Q: The target is a META domain-containing protein from a Methanomassiliicoccales archaeon, with this sequence: MNSNKSSLPVIDRIWSLEEMVLGKRTLKAEKGLFTLFLEVDGNARMRVDCNRAHGSYRLRKDSLSFGPLAATRAYCGGESLHDHFLQLIEATHSYKIQGDRLTLISLDGMLIFSPLG

The starting design is a 70-residue minibinder: GAGLPVSERYPFTVSSSSPALRRIVREFNRELRRAARGMTDAEARRRQDADFDRLVRALEREMRRERRAA

Predicted structure:
Amino acid sequence: MNSNKSSLPVIDRIWSLEEMVLGKRTLKAEKGLFTLFLEVDGNARMRVDCNRAHGSYRLRKDSLSFGPLAATRAYCGGESLHDHFLQLIEATHSYKIQGDRLTLISLDGMLIFSPLG
Amino acid sequence: GAGLPVSERYPFTVSSSSPALRRIVREFNRELRRAARGMTDAEARRRQDADFDRLVRALEREMRRERRAA
Repeated sequence: MNSNKSSLPVIDRIWSLEEMVLGKRTLKAEKGLFTLFLEVDGNARMRVDCNRAHGSYRLRKDSLSFGPLAATRAYCGGESLHDHFLQLIEATHSYKIQGDRLTLISLDGMLIFSPLG
Repeated sequence: GAGLPVSERYPFTVSSSSPALRRIVREFNRELRRAARGMTDAEARRRQDADFDRLVRALEREMRRERRAA
């Protein structure tokens, strides 16, 4: 029995960050400000507030990890989640997808996305 | 006017210890800093976007080269 119809594809879809979990804190993100796009060719493209990031990814059945990330380093303001987002991306080791929710999981916390659009 | 803020003196970064990848990023940072002298903030940001696209392609090429040599 295949449960594919309960989940959206992870690859080739723009994901927008909804929430970030850091330790005991849950922080909400403005729609579209932090995005993730996993290209079929193994490249990940990201919007990170006022910056961009790009790197490779490795996706397996229940695991997701990112290779080295190149990024721009403009200052996005003191309230920005910029540094926390990149920290959690770089620490990601696995993921879950249920319906239209993509959750990236690390020892440092979680990133919870929904589709943009 | 003043140049880029201290945080913008290194407009690009890469999270790798590879000497080759880090050298490529340093070269792009140096070139953007030179080119941005005399630009408005808007002009510098547009140039940074264009340079970032080129940087990404250069890093991808070097990573492929390193994988083949490994």

How does it sit on the target?

A: The binder's first strand pairs with the target's backbone, P11 with target R73 and T13 with target A71, and loop residue S15 extends the pairing to target L69. From the binder's second helix, F52 rests on target R52, A53, H54, A70, A71 and T72, while D49 and D53 form salt bridges with target R52. All structures and outcomes here are computational predictions, not measurements.

Q: Call the best design so far the parent. Binder D49 has a backbone hydrogen bond to target R52 as well as its salt bridge. Suppose someone swaps in D49A. Is that an upgrade?

A: No, a predicted downgrade, so D49 stays. Alanine only grazes target R52, and losing the charge pairing probably explains the cost.

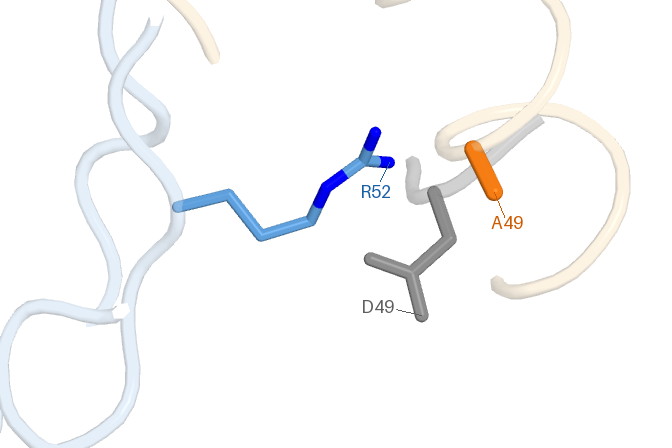
D49A beside target R52, with the old side chain gray, the new one orange and target residues blue. Here and below, any dashes link polar atoms that lie close in one sampled model; only those that persist from model to model count as bonds in the text.

Q: Binder loop residues G1 and A2 have no stable contact with the target. Any binding penalty from G1N with A2P?

A: None; it's a predicted bonus, and this candidate becomes the parent. N1 finds no lasting partner, but P2 lies against target A74 and Y75 and pairs backbones with Y75. That added foothold may explain the gain, though neither change is tested alone.

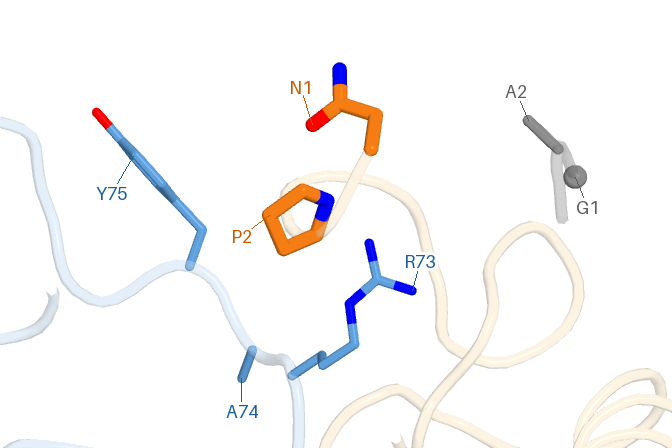
G1N and A2P with target R73, A74 and Y75, the old binder overlaid on the new pose.

Q: Binder P2 now holds target A74 and Y75, while strand residue T13 pairs with target A71 and leans on R73. What is the net effect of P2A with T13S?

A: No net effect is predicted, and the parent stands. A2 merely brushes target Y75, S13 keeps threonine's contacts, and binder E60 loses a hydrogen bond to target N43. Since alanine returns without evident cost, the earlier gain can't safely be credited to proline alone.

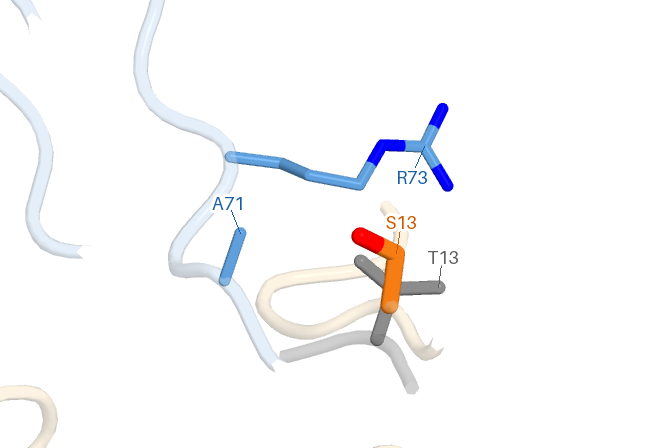
T13S beside target A71 and R73.

Q: True or false: P2M, replacing that same proline against target A74 and Y75, costs some binding.

A: False; predicted binding is retained, and the parent keeps P2. Methionine rests on target Y75 without the backbone bond or the A74 contact, suggesting that those are dispensable.

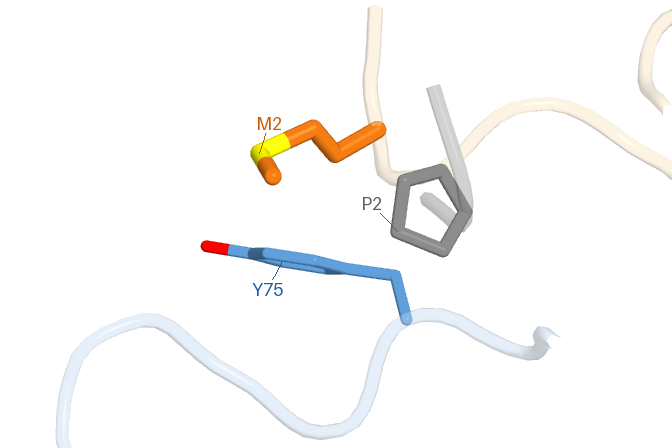
P2M beside target Y75, the old binder overlaid on the new pose.

Q: D53, in the binder's second helix, forms a salt bridge with target R52. After D53E, does the binder bind more or less avidly?

A: Less avidly, by prediction, so the change is dropped. Glutamate bridges to both R45 and R52 of the target, and binder M63 gains contact with target P68. However, binder R9 loses its hydrogen bond to the target R73 backbone, and binder D49 loses its backbone bond to target R52. The longer side chain may shift the fit enough to outweigh the added salt bridge.

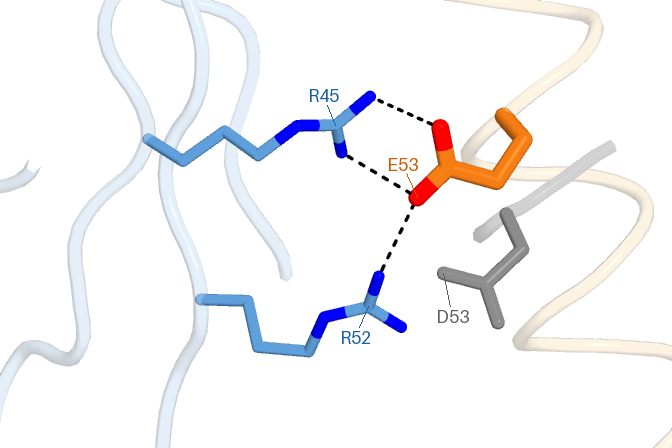
D53E beside target R45 and R52.

Q: Binder strand residue P11 pairs backbones with target R73. What is your best estimate: does P11S strengthen, weaken or preserve binding?

A: Strengthens, by this computed estimate, and the candidate becomes the parent. Serine keeps the pairing. Binder Y10 now rests on target A74, and binder Q48 gains a hydrogen bond to the target R73 backbone as binder R9 loses its own. Proline restricts the backbone and lacks an amide hydrogen, so replacing it plausibly lets the strand settle better.

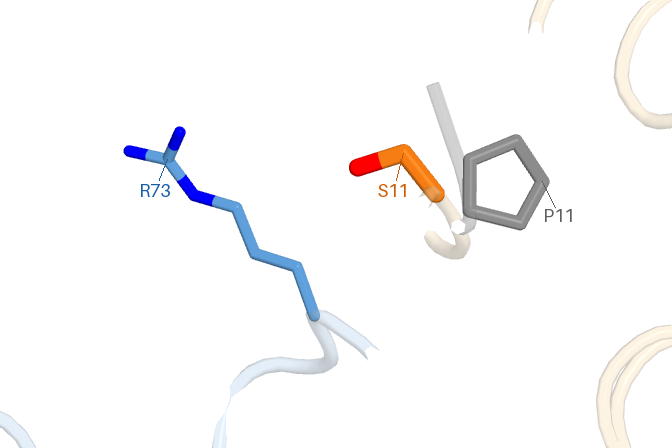
P11S beside target R73.

Q: Binder strand residue V14 skims target P68, L69 and A70. Next to it, S15 bonds to the target L69 backbone through both backbone and side chain, and touches target E90. Would swapping in V14W with S15Y be an upgrade?

A: No, a modelled downgrade, and neither is kept. Tryptophan presses against target P68, L69 and A70. Tyrosine keeps the backbone pairing and leans on L69, but loses serine's side-chain bond and E90 contact. Those losses or the added bulk could be responsible; the two changes can't be separated.

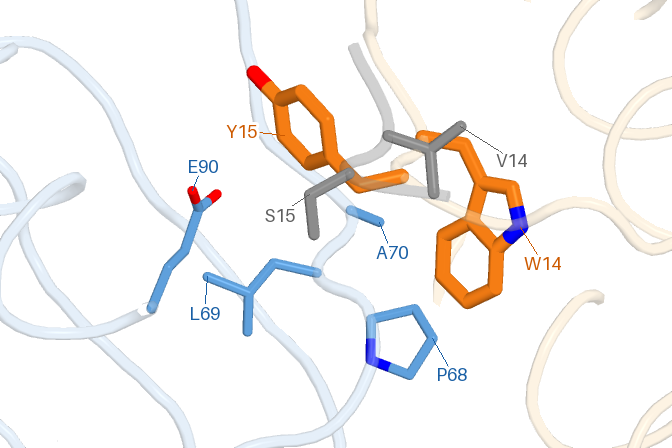
V14W and S15Y with target P68, L69, A70 and E90.

Q: Binder S11 meets target R73 through its backbone. Any binding penalty from S11Y?

A: None predicted, and no bonus either, so S11 stays. Tyrosine keeps the pairing and lies against target R73, which also gains a hydrogen bond from binder T13. The backbone seems to matter more here than extra side-chain contact.

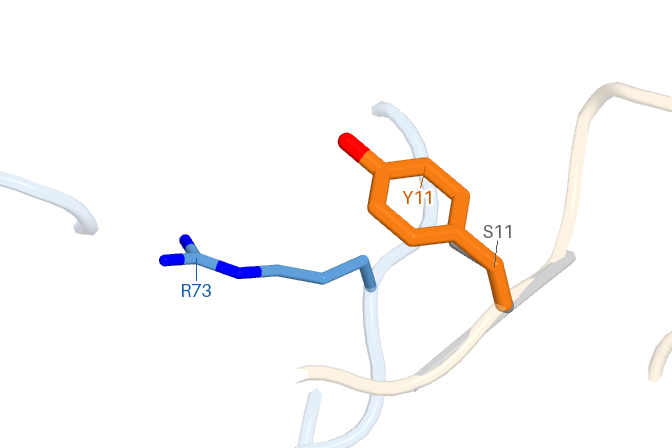
S11Y beside target R73.

Q: Binder loop residue R9 only brushes target R73 and A74. What is the net effect of giving the parent R9M?

A: No net effect on computed binding, and the parent stands. Methionine makes glancing contact with target R73, A74 and Y75, so this position is probably peripheral. Binder D49 also loses its backbone bond to target R52, suggesting that this loss alone doesn't explain the D53E result.

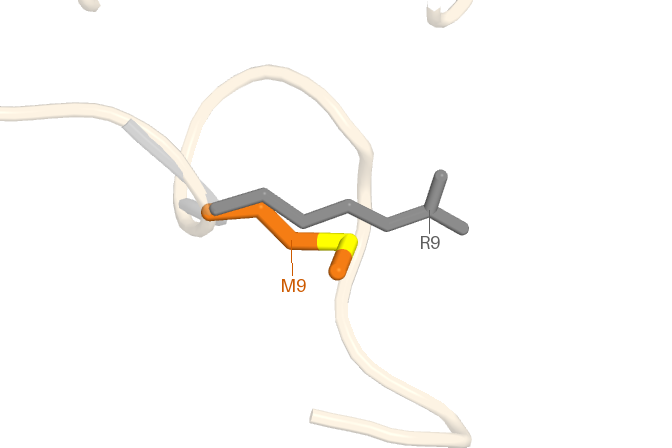
R9M, with no target residue close enough to draw.

Q: True or false: V14G, removing the binder side chain that skims target P68, L69 and A70, costs binding.

A: False; binding is expected to hold, though the change isn't adopted. Glycine grazes target L69 and A70. Binder S15 and S18 take over from S16 against target P68, and S15 hydrogen-bonds to target E90. Either valine contributes little or the neighboring loop compensates.

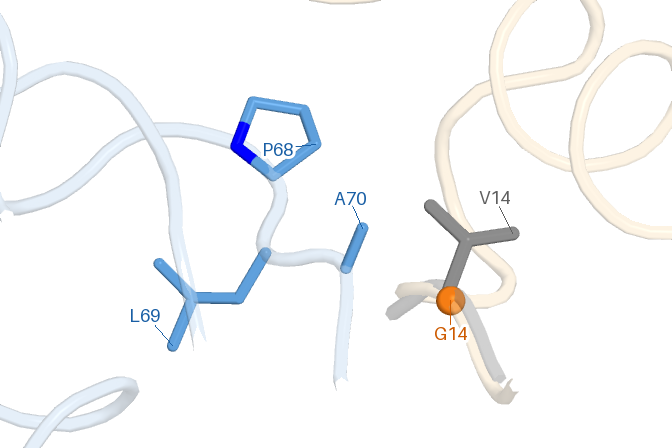
V14G with target P68, L69 and A70.

Q: In the second helix, the binder's own R45 hydrogen-bonds to the target C50 backbone, and F52 covers target R52 to H54 and A70 to T72. After R45K with F52Q, is binding more or less avid?

A: Far less avid, the prediction says, and the candidate is discarded. Lysine keeps the C50 bond. Glutamine bonds to the target R52 backbone but rests only on R52 and T72. Binder D49 loses its salt bridge and backbone bond to target R52, and binder Q48 loses its bond to target R73. The likeliest cause is trading a broad hydrophobic ring for a smaller polar group, although F52Q isn't tested alone.

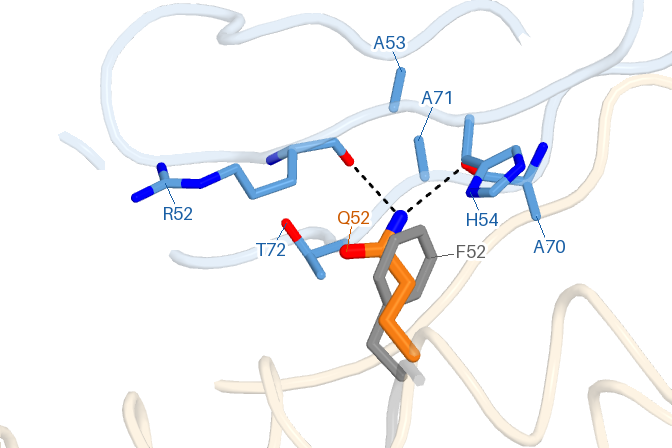
F52Q with target R52, A53, H54, A70, A71 and T72.

Q: Given binder R45's bond to the target C50 backbone, do you estimate that R45Y strengthens, weakens or preserves binding?

A: Preserves it, as modelled, and the parent is unchanged. Tyrosine also bonds to C50 and adds contact with target A74. A positive charge appears unnecessary here.

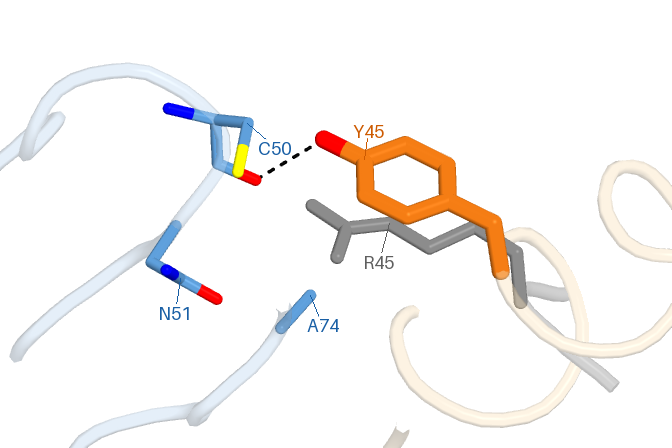
R45Y with target C50, N51 and A74.

Q: Suppose someone swaps in S11F, where the binder's backbone pairs with target R73. Is that an upgrade?

A: No, more of a wash in the prediction, so serine remains. Like tyrosine, phenylalanine keeps the pairing and lies on target R73, while binder T13 gains a hydrogen bond to that arginine. With serine and both aromatics performing alike, the earlier gain probably comes from removing proline.

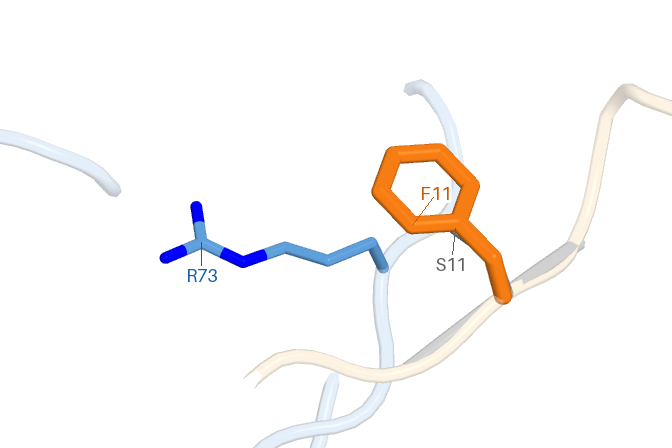
S11F beside target R73.

Q: Any binding penalty from D53N, which takes the charge from a binder residue salt-bridged to target R52?

A: None expected, and no bonus either; D53 stays. Asparagine hydrogen-bonds to target R52 instead. It matches aspartate's length, whereas glutamate matches its charge and fares worse, so reach seems more important than charge here.

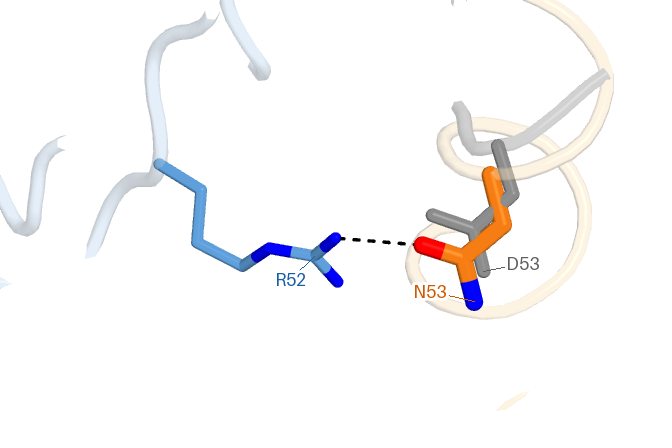
D53N beside target R52.

Q: Binder F12 in the strand and Q48 in the second helix both rest on target T72, and Q48 bonds to the target R73 backbone. What is the net effect of F12L with Q48Y?

A: A net loss in predicted binding, so neither carries forward. Both new residues still touch target T72, and tyrosine also touches A74, bonding to its backbone in place of R73's. Leucine may cover T72 less well, or tyrosine may fit awkwardly, but the contacts don't settle the cause.

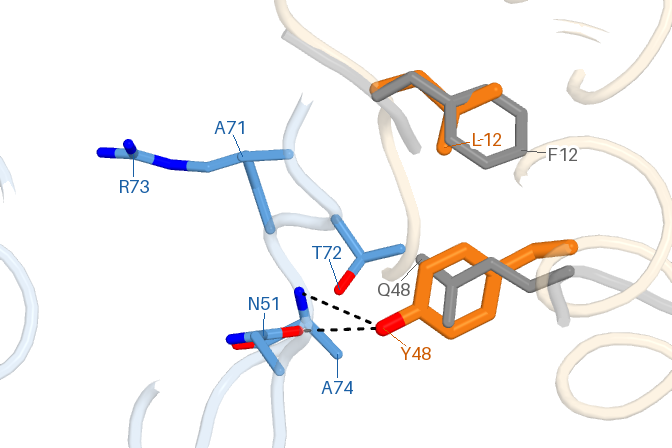
F12L and Q48Y with target N51, A71, T72, R73 and A74.

Q: True or false: R9K, where the binder loop grazes target R73 and A74, costs binding.

A: False; modelled binding is retained, and the parent keeps R9. Lysine touches the same residues just as lightly. Together with methionine, this suggests that the side chain does little at the interface.

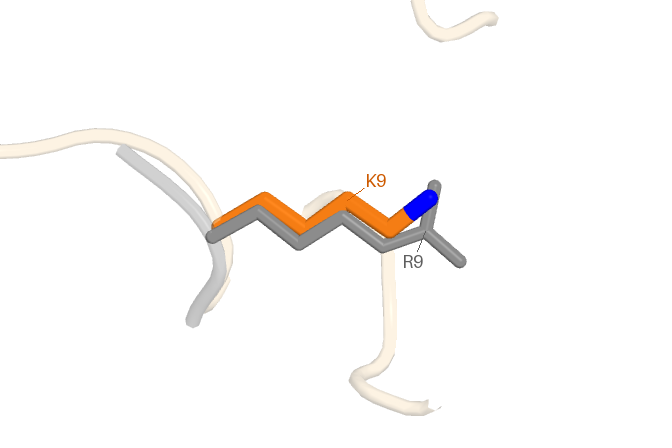
R9K, with no target residue near enough to show.

Q: After R45A removes the binder side chain that reaches the target C50 backbone, does the binder bind more or less avidly?

A: Apparently neither; predicted binding looks unchanged, and the parent stands. Alanine has no lasting target contact, so the C50 bond seems expendable. That tolerance also points toward F52Q as the cause of the large loss when paired with R45K.

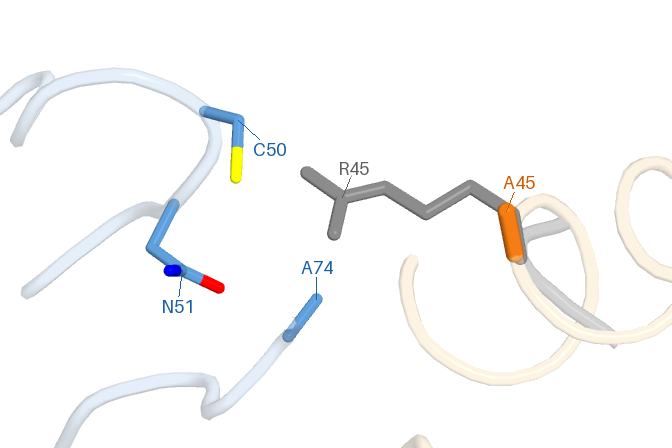
R45A with target C50, N51 and A74.

Q: Which design is best overall?

A: The one carrying G1N, A2P and P11S: NPGLPVSERYSFTVSSSSPALRRIVREFNRELRRAARGMTDAEARRRQDADFDRLVRALEREMRRERRAA

It is predicted to bind far better than the start, and its interface is modelled with confidence. In this complex binder P2 still rests on target Y75, though without the earlier backbone bond.

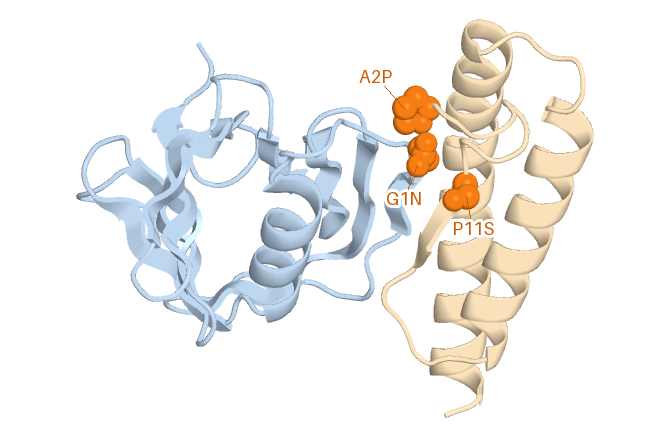
The whole final complex, with the target pale blue, the binder pale orange and the side chains that differ from the start as orange spheres.

Q: What does this target want from a binder?

A: The predictions favor a strand and adjoining loop whose backbone, at binder positions 11, 13 and 15, pairs with target R73, A71 and L69. Position 11 accepts serine or an aromatic and does less well with proline. An N-terminus reaching target Y75 may help, although proline at binder position 2 doesn't appear essential.

On the binder's helix, they favor a broad hydrophobic ring at 52, an aspartate at 49 to pair with target R52, and a short polar partner for that arginine at 53, either aspartate or asparagine. Binder positions 9 and 45 look tolerant, and 14 can be small.

They disfavor trimming binder D49 or lengthening D53. On the less certain evidence of paired changes, they also argue against making F52 polar, putting bulky aromatics at both 14 and 15, or replacing F12 and Q48 together. Extra contacts alone are no sign of better predicted binding.